The target is a DUF5659 domain-containing protein from unclassified Caudoviricetes, or possibly one domain of it: MEQPRTFKEALPMGFALLMSARLSEMGIKNSEIKDVKLGVNNFFVELEGTKGKFFWKKDYFVRFIFNSYRNPKDYDIVTRRIYK

The starting design is a 66-residue minibinder: MTKRERIKKVIKAGIFMLRKILDKIEEVEREPPSEESRSHIENAILFAKTVIESHAQRIKDILEEN

Backbone model:
């Protein structure tokens, strides 16, 4: 099964716009969805992206934890550096 | 990228999300019924509706571009 590469294509627009704004604020680019996990009252969007240019690019894992299926603003975020 | 290619991507993304939602519903249905499991299924259905509506709007927007 082919997975979408970006959250803009996969998620409802309210969530996608919020995620785009937050990632831009953090300077994380070229994000690709790695997984979407659904809970009873929440869901997680996990992605990987990059920060920096050329030889100074750093890979990051980002997990958005949306605490509501209705209100995109009710979220937490976890980020971790990925070392390759 | 052509309008057709963009619409295909939107459709594929919608199918990805709906499969995730369906898989979760089937997972919950393997457990005995409870208020928690009922709430989980109701939330999953609501999310599926939201996904469908959002993706339909994206397709409409693409078709209406000049």
């Amino acid at each position: 099964m082919e997975q979408p590469r970006t959250f803009k294509e996969a998620l409802p627009m309210g969530f996608a716009l919020l995620m785009s704004a937050r990632l831009s604020e953090m300077g994380i680019k070229n994000s690709e969805i790695k997984d979407v996990k659904l809970g009873v009252n929440n869901f997680f969007v996990e992605l990987e992206g990059t920060k920096g240019k050329f030889f100074w690019k750093k890979d990051y894992f980002v997990r958005f934890i949306f605490n509501s299926y209705r209100n995109p603003k009710d979220y937490d975020i976890v980020t971790r550096r990925i070392y390759k | 990228m052509t309008k057709r290619e963009r619409i295909k991507k939107v459709i594929k993304a919608g199918i990805f999300m709906l499969r995730k939602i369906l898989d979760k519903i089937e997972e919950v249905e393997r457990e005995p019924p409870s208020e928690e499991s009922r709430s989980h299924i109701e939330n999953a259905i609501l999310f599926a509706k939201t996904v469908i509506e959002s993706h339909a709007q994206r397709i409409k927007d693409i078709l209406e571009e000049n």

Two binder helices lie against a site that includes the target's helix and loop from Lys8 to Met13, its strand and loop from Ile33 to Asn41, and its Phe43, Tyr69 and Arg70. All structures and binding outcomes here are computed, and none is measured. Each trial alters the best design so far, the incumbent, and is judged against it. Replaced residues are always the binder's, and the partners they touch are the target's.

## Trial 1

Q: Binder Met17 rests on Ala10, Leu11 and Val36, while Lys24 touches Leu38 and hydrogen-bonds to its backbone. What do Met17Ser and Lys24His do?

A: They are predicted to weaken binding greatly, and no reliable complex emerges. Serine is probably too small and polar to cover methionine's hydrophobic patch, though His24 may also contribute.

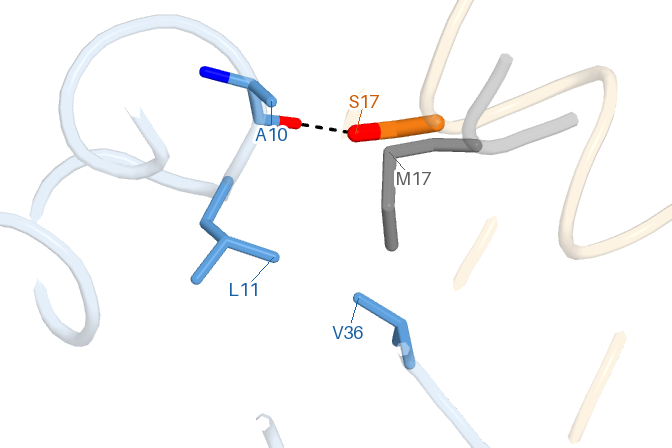
Met17Ser, with the old side chain gray, the new one orange, and target Ala10, Leu11 and Val36 blue. Throughout, dashed lines are the polar contacts of just the one model drawn; only those that persist from model to model count as bonds in the text.

## Trial 2

Q: Binder Ser54 touches Pro12 and hydrogen-bonds to the Met13 backbone, and Arg58 bonds to the backbone of Lys8, Glu9 and Leu11. How do Ser54Tyr and Arg58Lys fare?

A: The variant is far inferior by the score, and its placement is uncertain. Tyrosine may crowd a close approach, while lysine offers fewer hydrogen-bond donors than arginine.

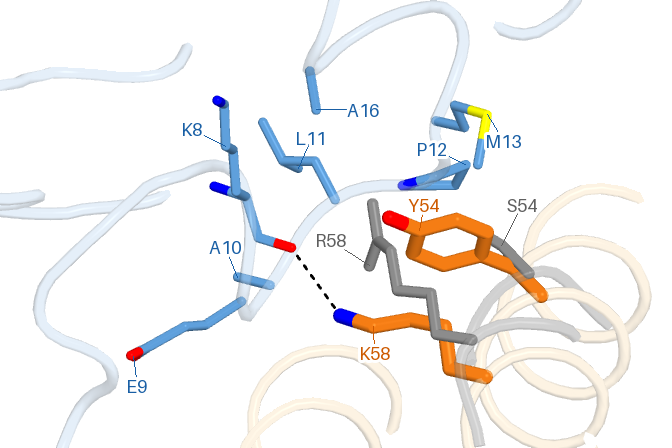
Ser54Tyr and Arg58Lys beside target Lys8 through Met13.

## Trial 3

Q: On the second helix, Ser39 grazes Val40 and Asn41, and Leu46 leans on Arg70. What follows from Ser39Arg and Leu46Asp?

A: The pair outperforms in silico and enters the incumbent. Arg39 lies against Val40, while Asp46 only brushes Arg70. Elsewhere in the binder, Phe16 gains Ile33 and Val36, Lys12 loses its Glu2 salt bridge, and Lys24 loses its backbone bond. Arginine's longer reach or a negative charge near Arg70 could explain the gain.

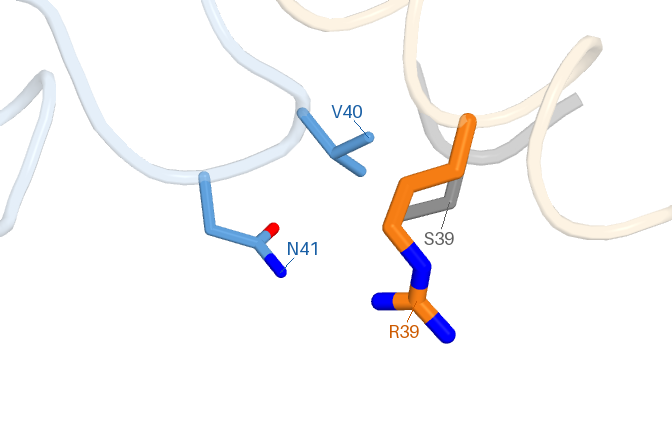
Ser39Arg beside target Val40 and Asn41.

## Trial 4

Q: On the first helix, Met17 covers Ala10, Leu11 and Val36, and Ile21 meets Leu38. What about Met17Gly with Ile21Arg?

A: This is predicted to be severely damaging, with no dependable binding geometry. Removing one hydrophobic side chain and putting a charge in place of another plausibly leaves a nonpolar surface unmatched.

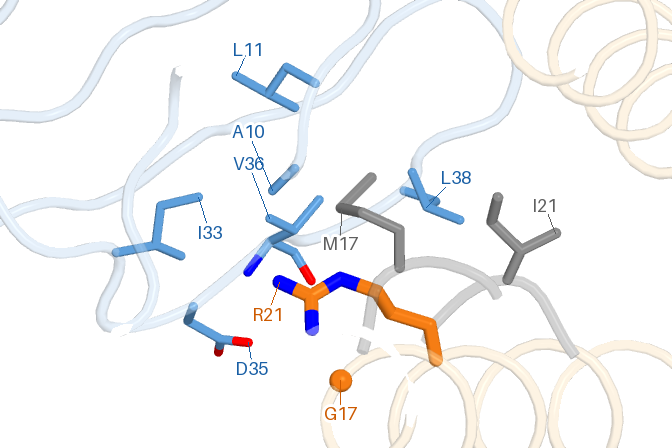
Met17Gly and Ile21Arg laid onto the incumbent's pose, near target Ala10, Leu11, Val36 and Leu38.

## Trial 5

Q: Binder Lys9 skims Pro4 and Glu9, and Phe16 sits against Ile33 and Val36. How do Lys9Arg and Phe16Tyr compare?

A: They are predicted to be tolerated, scoring about level, so the incumbent stays. Arg9 forms a salt bridge with Glu9, and Tyr16 keeps Ile33 while trading Val36 for Met1. Preserving the charge and the aromatic ring may be why little changes.

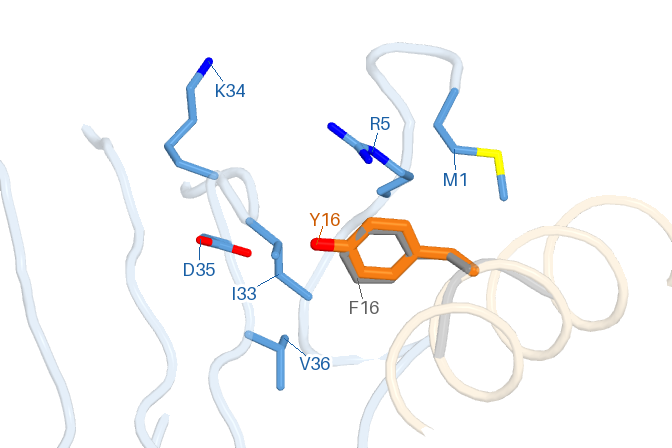
Phe16Tyr with target Met1, Ile33 and Val36.

## Trial 6

Q: Binder Lys12 now lacks a steady partner, whereas Asn43 hydrogen-bonds to Asn41 and the Val40 backbone and touches Tyr69. What happens with Lys12Tyr and Asn43Asp?

A: The variant underperforms in silico. Tyr12 spreads over Met1 through Pro4, but Asp43 keeps only a glancing contact with Tyr69. Aspartate lacks asparagine's donor group, and the lost bonds may outweigh the new packing.

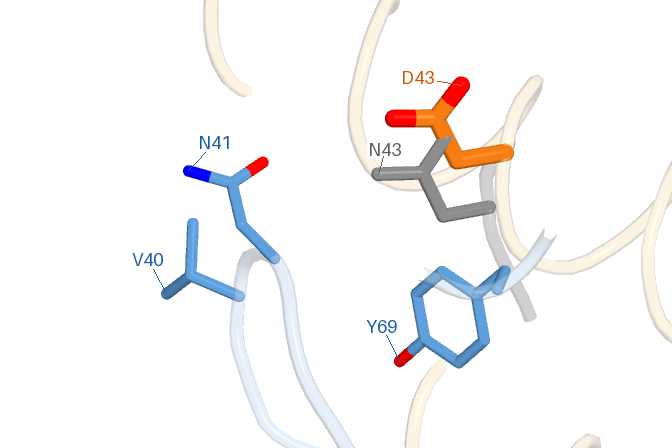
Asn43Asp among target Val40, Asn41 and Tyr69.

## Trial 7

Q: Binder Arg39 lies on Val40, while His55 touches Ala10 and hydrogen-bonds to the backbone of Glu9 and Ala10. Where do Arg39Asp and His55Phe lead?

A: Binding is predicted to weaken sharply, and the binder cannot be placed with confidence. Phenylalanine cannot reproduce histidine's hydrogen bonds, a plausible cause, though Asp39 may share the blame.

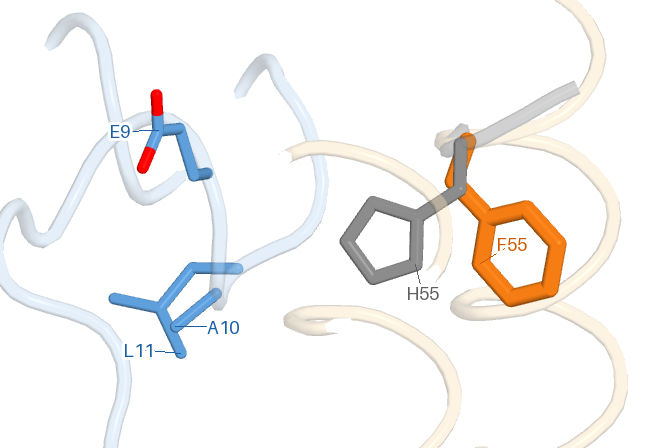
His55Phe beside target Glu9, Ala10 and Leu11.

## Trial 8

Q: With Lys12 unengaged and His55 bonded to the target backbone at Glu9 and Ala10, what do Lys12Ser and His55Tyr bring?

A: By the score, this design is far inferior. Ser12 stays unengaged, and Tyr55 scarcely reaches Glu9. Together with the phenylalanine variant, this suggests that larger rings cannot match histidine's bonding geometry.

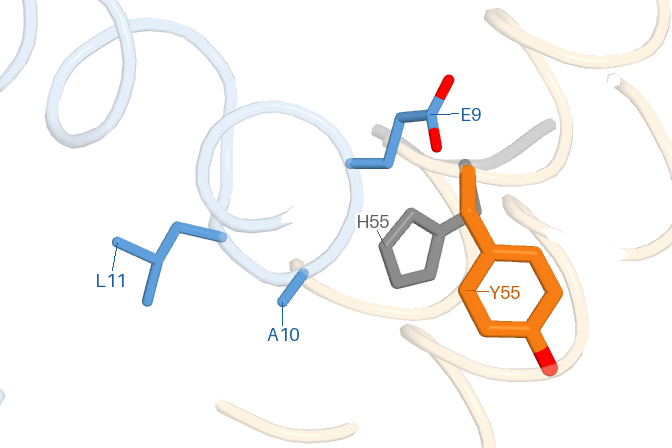
His55Tyr near target Glu9, Ala10 and Leu11.

## Trial 9

Q: Binder Phe16 contacts Ile33 and Val36, and Phe47 nestles among Pro12, Leu38, Phe43 and Tyr69. What is the effect of Phe16Ile and Phe47Arg?

A: The pair underperforms badly in silico and yields no trustworthy arrangement. Burying a charge in a hydrophobic pocket is probably costly, although losing the ring at position 16 could matter too.

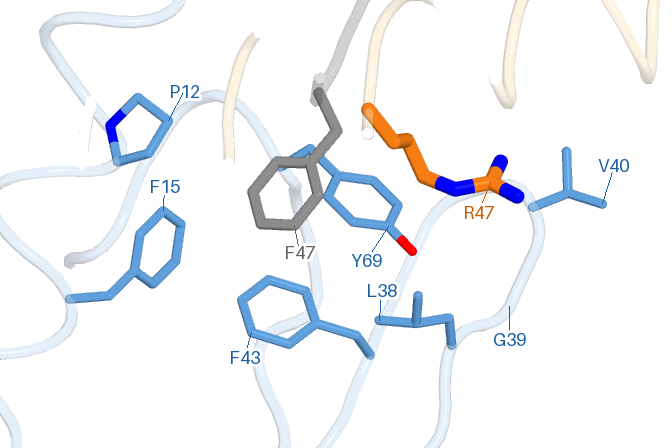
Phe47Arg among target Pro12, Leu38, Phe43 and Tyr69.

## Trial 10

Q: Binder Lys20 forms a salt bridge with Asp35, and Asn43 bonds to Val40 and Asn41 beside Tyr69. How do Lys20Tyr and Asn43Gly do?

A: They are predicted to be highly damaging, leaving the complex unresolved. Neither new residue can supply the same polar interactions, and glycine may also loosen the helix.

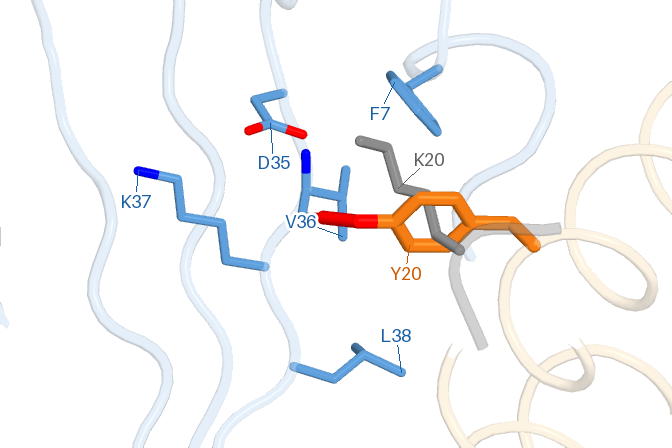
Lys20Tyr beside target Asp35 through Leu38.

## Trial 11

Q: Binder Val10 hardly meets Glu9, while Ser54 touches Pro12 and bonds to the Met13 backbone. What comes of Val10Arg and Ser54Met?

A: The result is much inferior by the score. Arg10 bonds to the Lys8 backbone, and Met54 keeps Pro12 but loses the Met13 bond. As with tyrosine earlier, position 54 may need something smaller that can hydrogen-bond at close range.

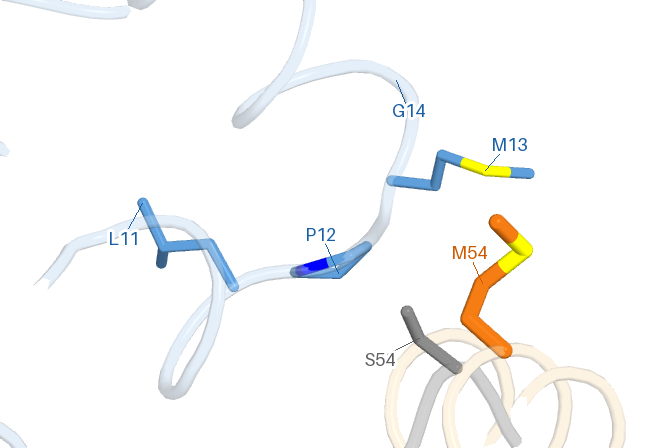
Ser54Met beside target Leu11 through Gly14.

## Trial 12

Q: Binder Ala13 sits against Glu9 and Ala10, and Phe47 occupies the pocket of Pro12, Leu38, Phe43 and Tyr69. What about Ala13Arg and Phe47Ile?

A: These replacements are predicted to weaken binding greatly, with no settled placement. Arginine may be too bulky for alanine's space, and isoleucine may fill the pocket poorly.

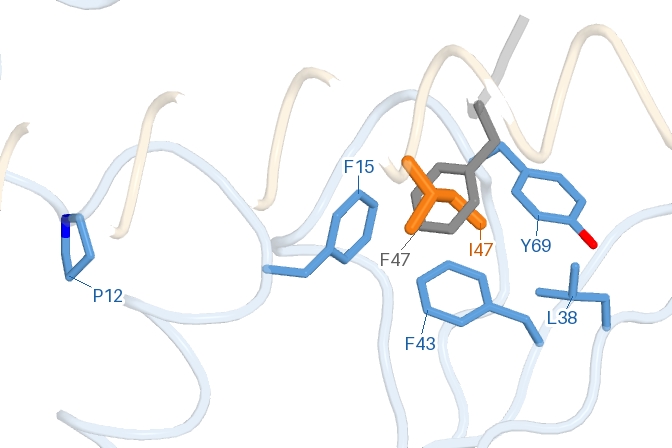
Phe47Ile with target Pro12, Phe15, Leu38, Phe43 and Tyr69.

## Trial 13

Q: Binder Lys9 lightly touches Pro4 and Glu9, and Phe47 holds that same pocket. How do Lys9Ile and Phe47Trp fare?

A: They underperform by a wide margin in silico. Ile9 rests on Glu9, Trp47 keeps phenylalanine's partners and adds Phe15, and binder Asn43 loses Tyr69. These contacts do not explain so large a drop.

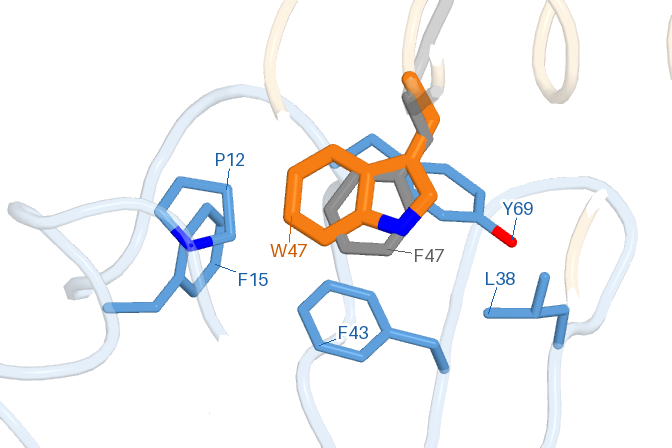
Phe47Trp among target Pro12, Phe15, Leu38, Phe43 and Tyr69.

## Trial 14

Q: Binder Lys9 grazes Pro4 and Glu9, and Lys20 pairs with Asp35. What do Lys9Thr and Lys20Arg change?

A: The variant is inferior by the score. Thr9 contacts Glu9, while Arg20 keeps the salt bridge and adds a bond to the Val36 backbone. The contacts offer no clear reason for the decline.

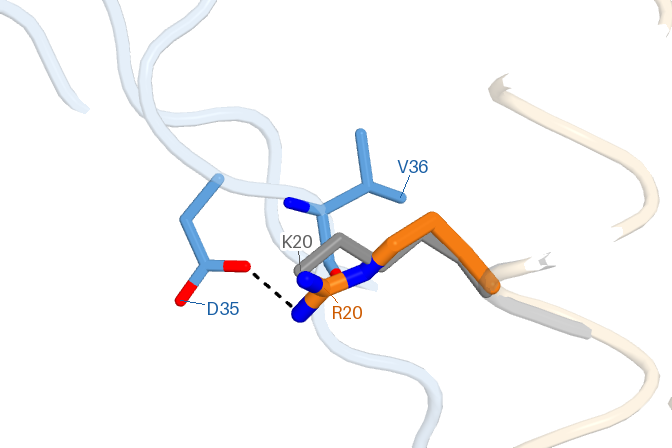
Lys20Arg beside target Asp35 and Val36.

## Trial 15

Q: Binder Met17 lies across Ala10, Leu11 and Val36, while Val28 has no lasting contact. What follows from Met17Phe and Val28Thr?

A: The combination is predicted to be very damaging, and no credible complex forms in the model. A rigid ring may not fit where flexible methionine does, though an effect of Thr28 on the helix remains possible.

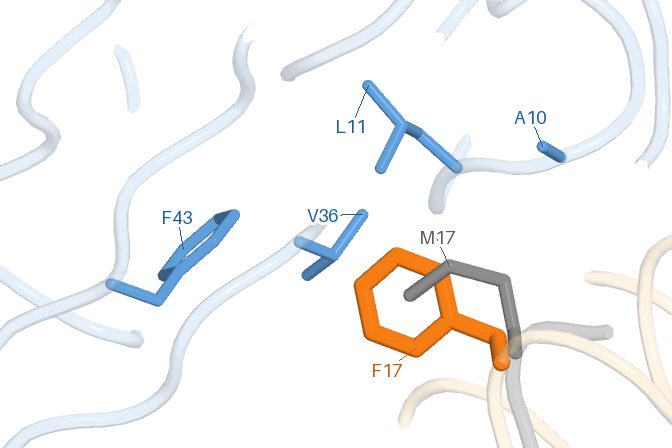
Met17Phe near target Ala10, Leu11, Val36 and Phe43.

## Trial 16

Q: Binder Val10 just brushes Glu9, and Ala44 has no regular partner. Where do Val10Tyr and Ala44Leu lead?

A: The design is superior by the score and becomes the incumbent. Tyr10 lies against Glu9, and Leu44 reaches Leu38. Binder Lys9 also settles on Glu9, while Arg58 shifts its packing from Glu9 to Met13. The larger side chains probably fill unused space, but their contributions cannot be separated.

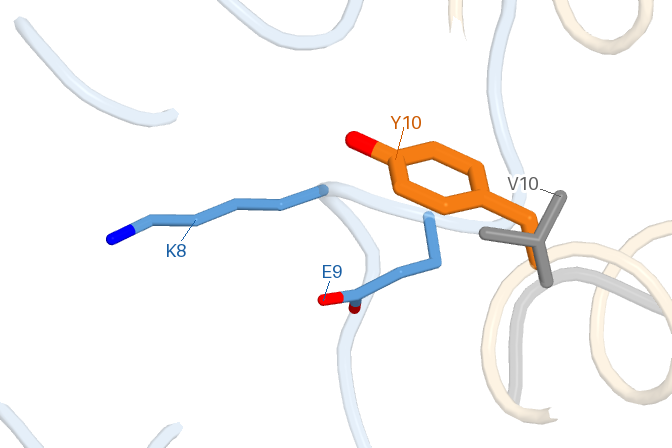
Val10Tyr beside target Lys8 and Glu9.

## Trial 17

Q: Binder Ala13 abuts Glu9 and Ala10, and Lys20 pairs with Asp35. What happens with Ala13Met and Lys20Trp?

A: Binding is predicted to weaken substantially. Met13 touches Thr6 and Ala10, and Trp20 meets Val36 with no salt bridge. Binder Phe16 and Met17 both lose Val36, suggesting that the added bulk displaces existing packing.

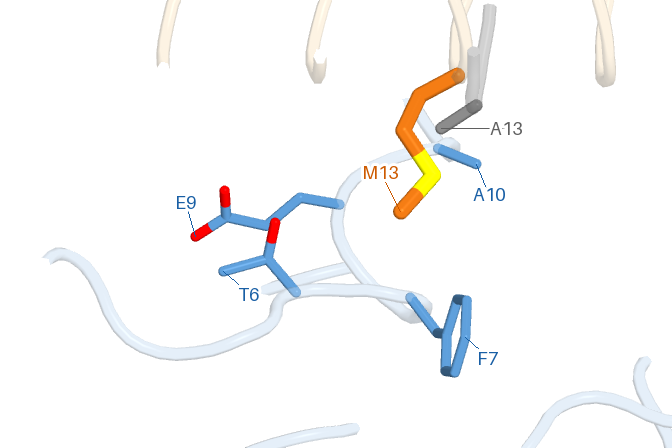
Ala13Met with target Thr6, Phe7, Glu9 and Ala10.

## Trial 18

Q: Binder His40 bonds to the backbone of Leu38 and Gly39 and rests on Gly39 and Val40. Arg58 bonds to the backbone of Lys8 and Leu11 and touches Met13. How do His40Lys and Arg58Lys compare?

A: They underperform in silico. Lys40 retains only Val40, while Lys58 keeps the backbone bonds but loses Met13. Histidine's missing bonds may be responsible, perhaps along with binder Lys9 nearing the like-charged target Arg5.

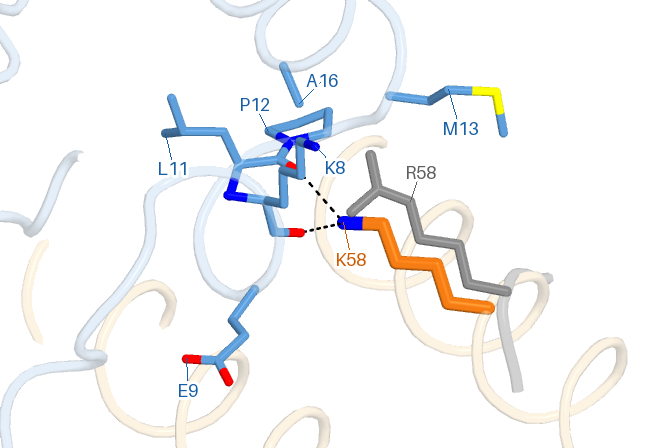
Arg58Lys near target Lys8, Leu11 and Met13.

## Trial 19

Q: Binder Met17 spans Ala10, Leu11 and Val36, and His40 bonds to the backbone of Leu38 and Gly39. What do Met17Leu and His40Leu do?

A: The variant is far inferior by the score. Leu17 touches only Leu11, Leu40 touches only Val40, and binder Asn43 loses its bonds to Val40 and Asn41. Leucine seems to supply neither methionine's reach nor histidine's polarity.

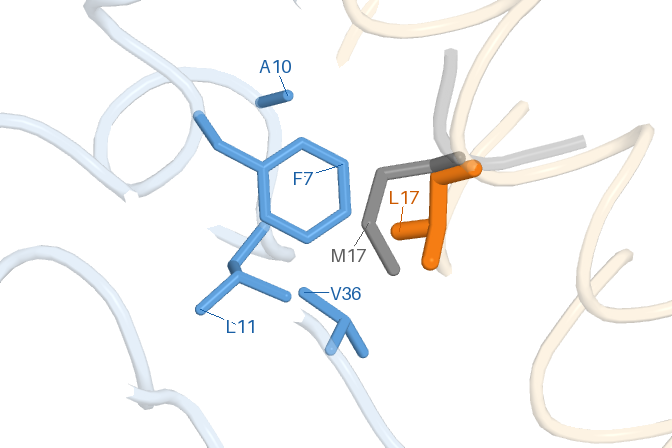
Met17Leu among target Phe7, Ala10, Leu11 and Val36.

## What this target wants

The best design overall is the incumbent from trial 16, which carries Val10Tyr, Ser39Arg, Ala44Leu and Leu46Asp. It far outperforms the start in silico, and its confidently modelled interface includes a salt bridge from binder Asp46 to target Arg70.

Its sequence is: MTKRERIKKYIKAGIFMLRKILDKIEEVEREPPSEESRRHIENLIDFAKTVIESHAQRIKDILEEN

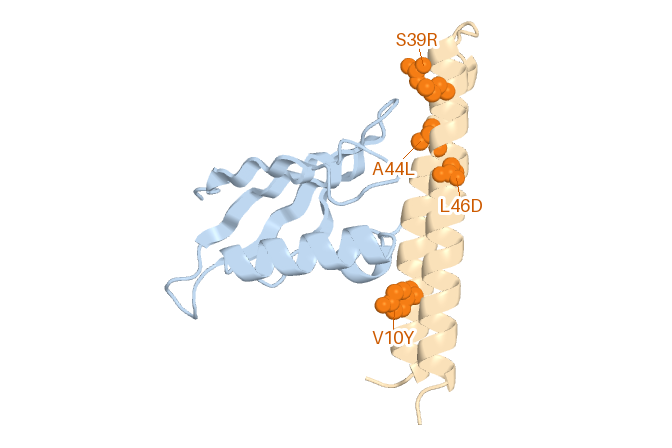
The whole final complex, with the target pale blue, the binder pale orange, and side chains that differ from the start as orange spheres.

Because replacements come in pairs, preferences at single positions are inferences. The predictions favor a hydrophobic center of well-matched shapes: flexible Met17 across target Ala10, Leu11 and Val36, Phe47 in the pocket of target Pro12, Leu38, Phe43 and Tyr69, and aliphatic Ile21 and Leu44 on target Leu38. Binder position 16 appears to accept phenylalanine or tyrosine.

Around that center, they favor polar side chains that hydrogen-bond to the target's backbone: binder His40 and Asn43 along Leu38 to Val40, and binder Ser54, His55 and Arg58 along Lys8 to Met13. At the edges, the favored design pairs Lys20 with target Asp35 and Asp46 with target Arg70, and adds packing from Tyr10 on target Glu9 and Arg39 near target Val40.

The predictions disfavor bulk at binder positions 13 and 54, charge in the hydrophobic center, reshaping of Met17 or Phe47, and giving up backbone hydrogen bonds for extra packing.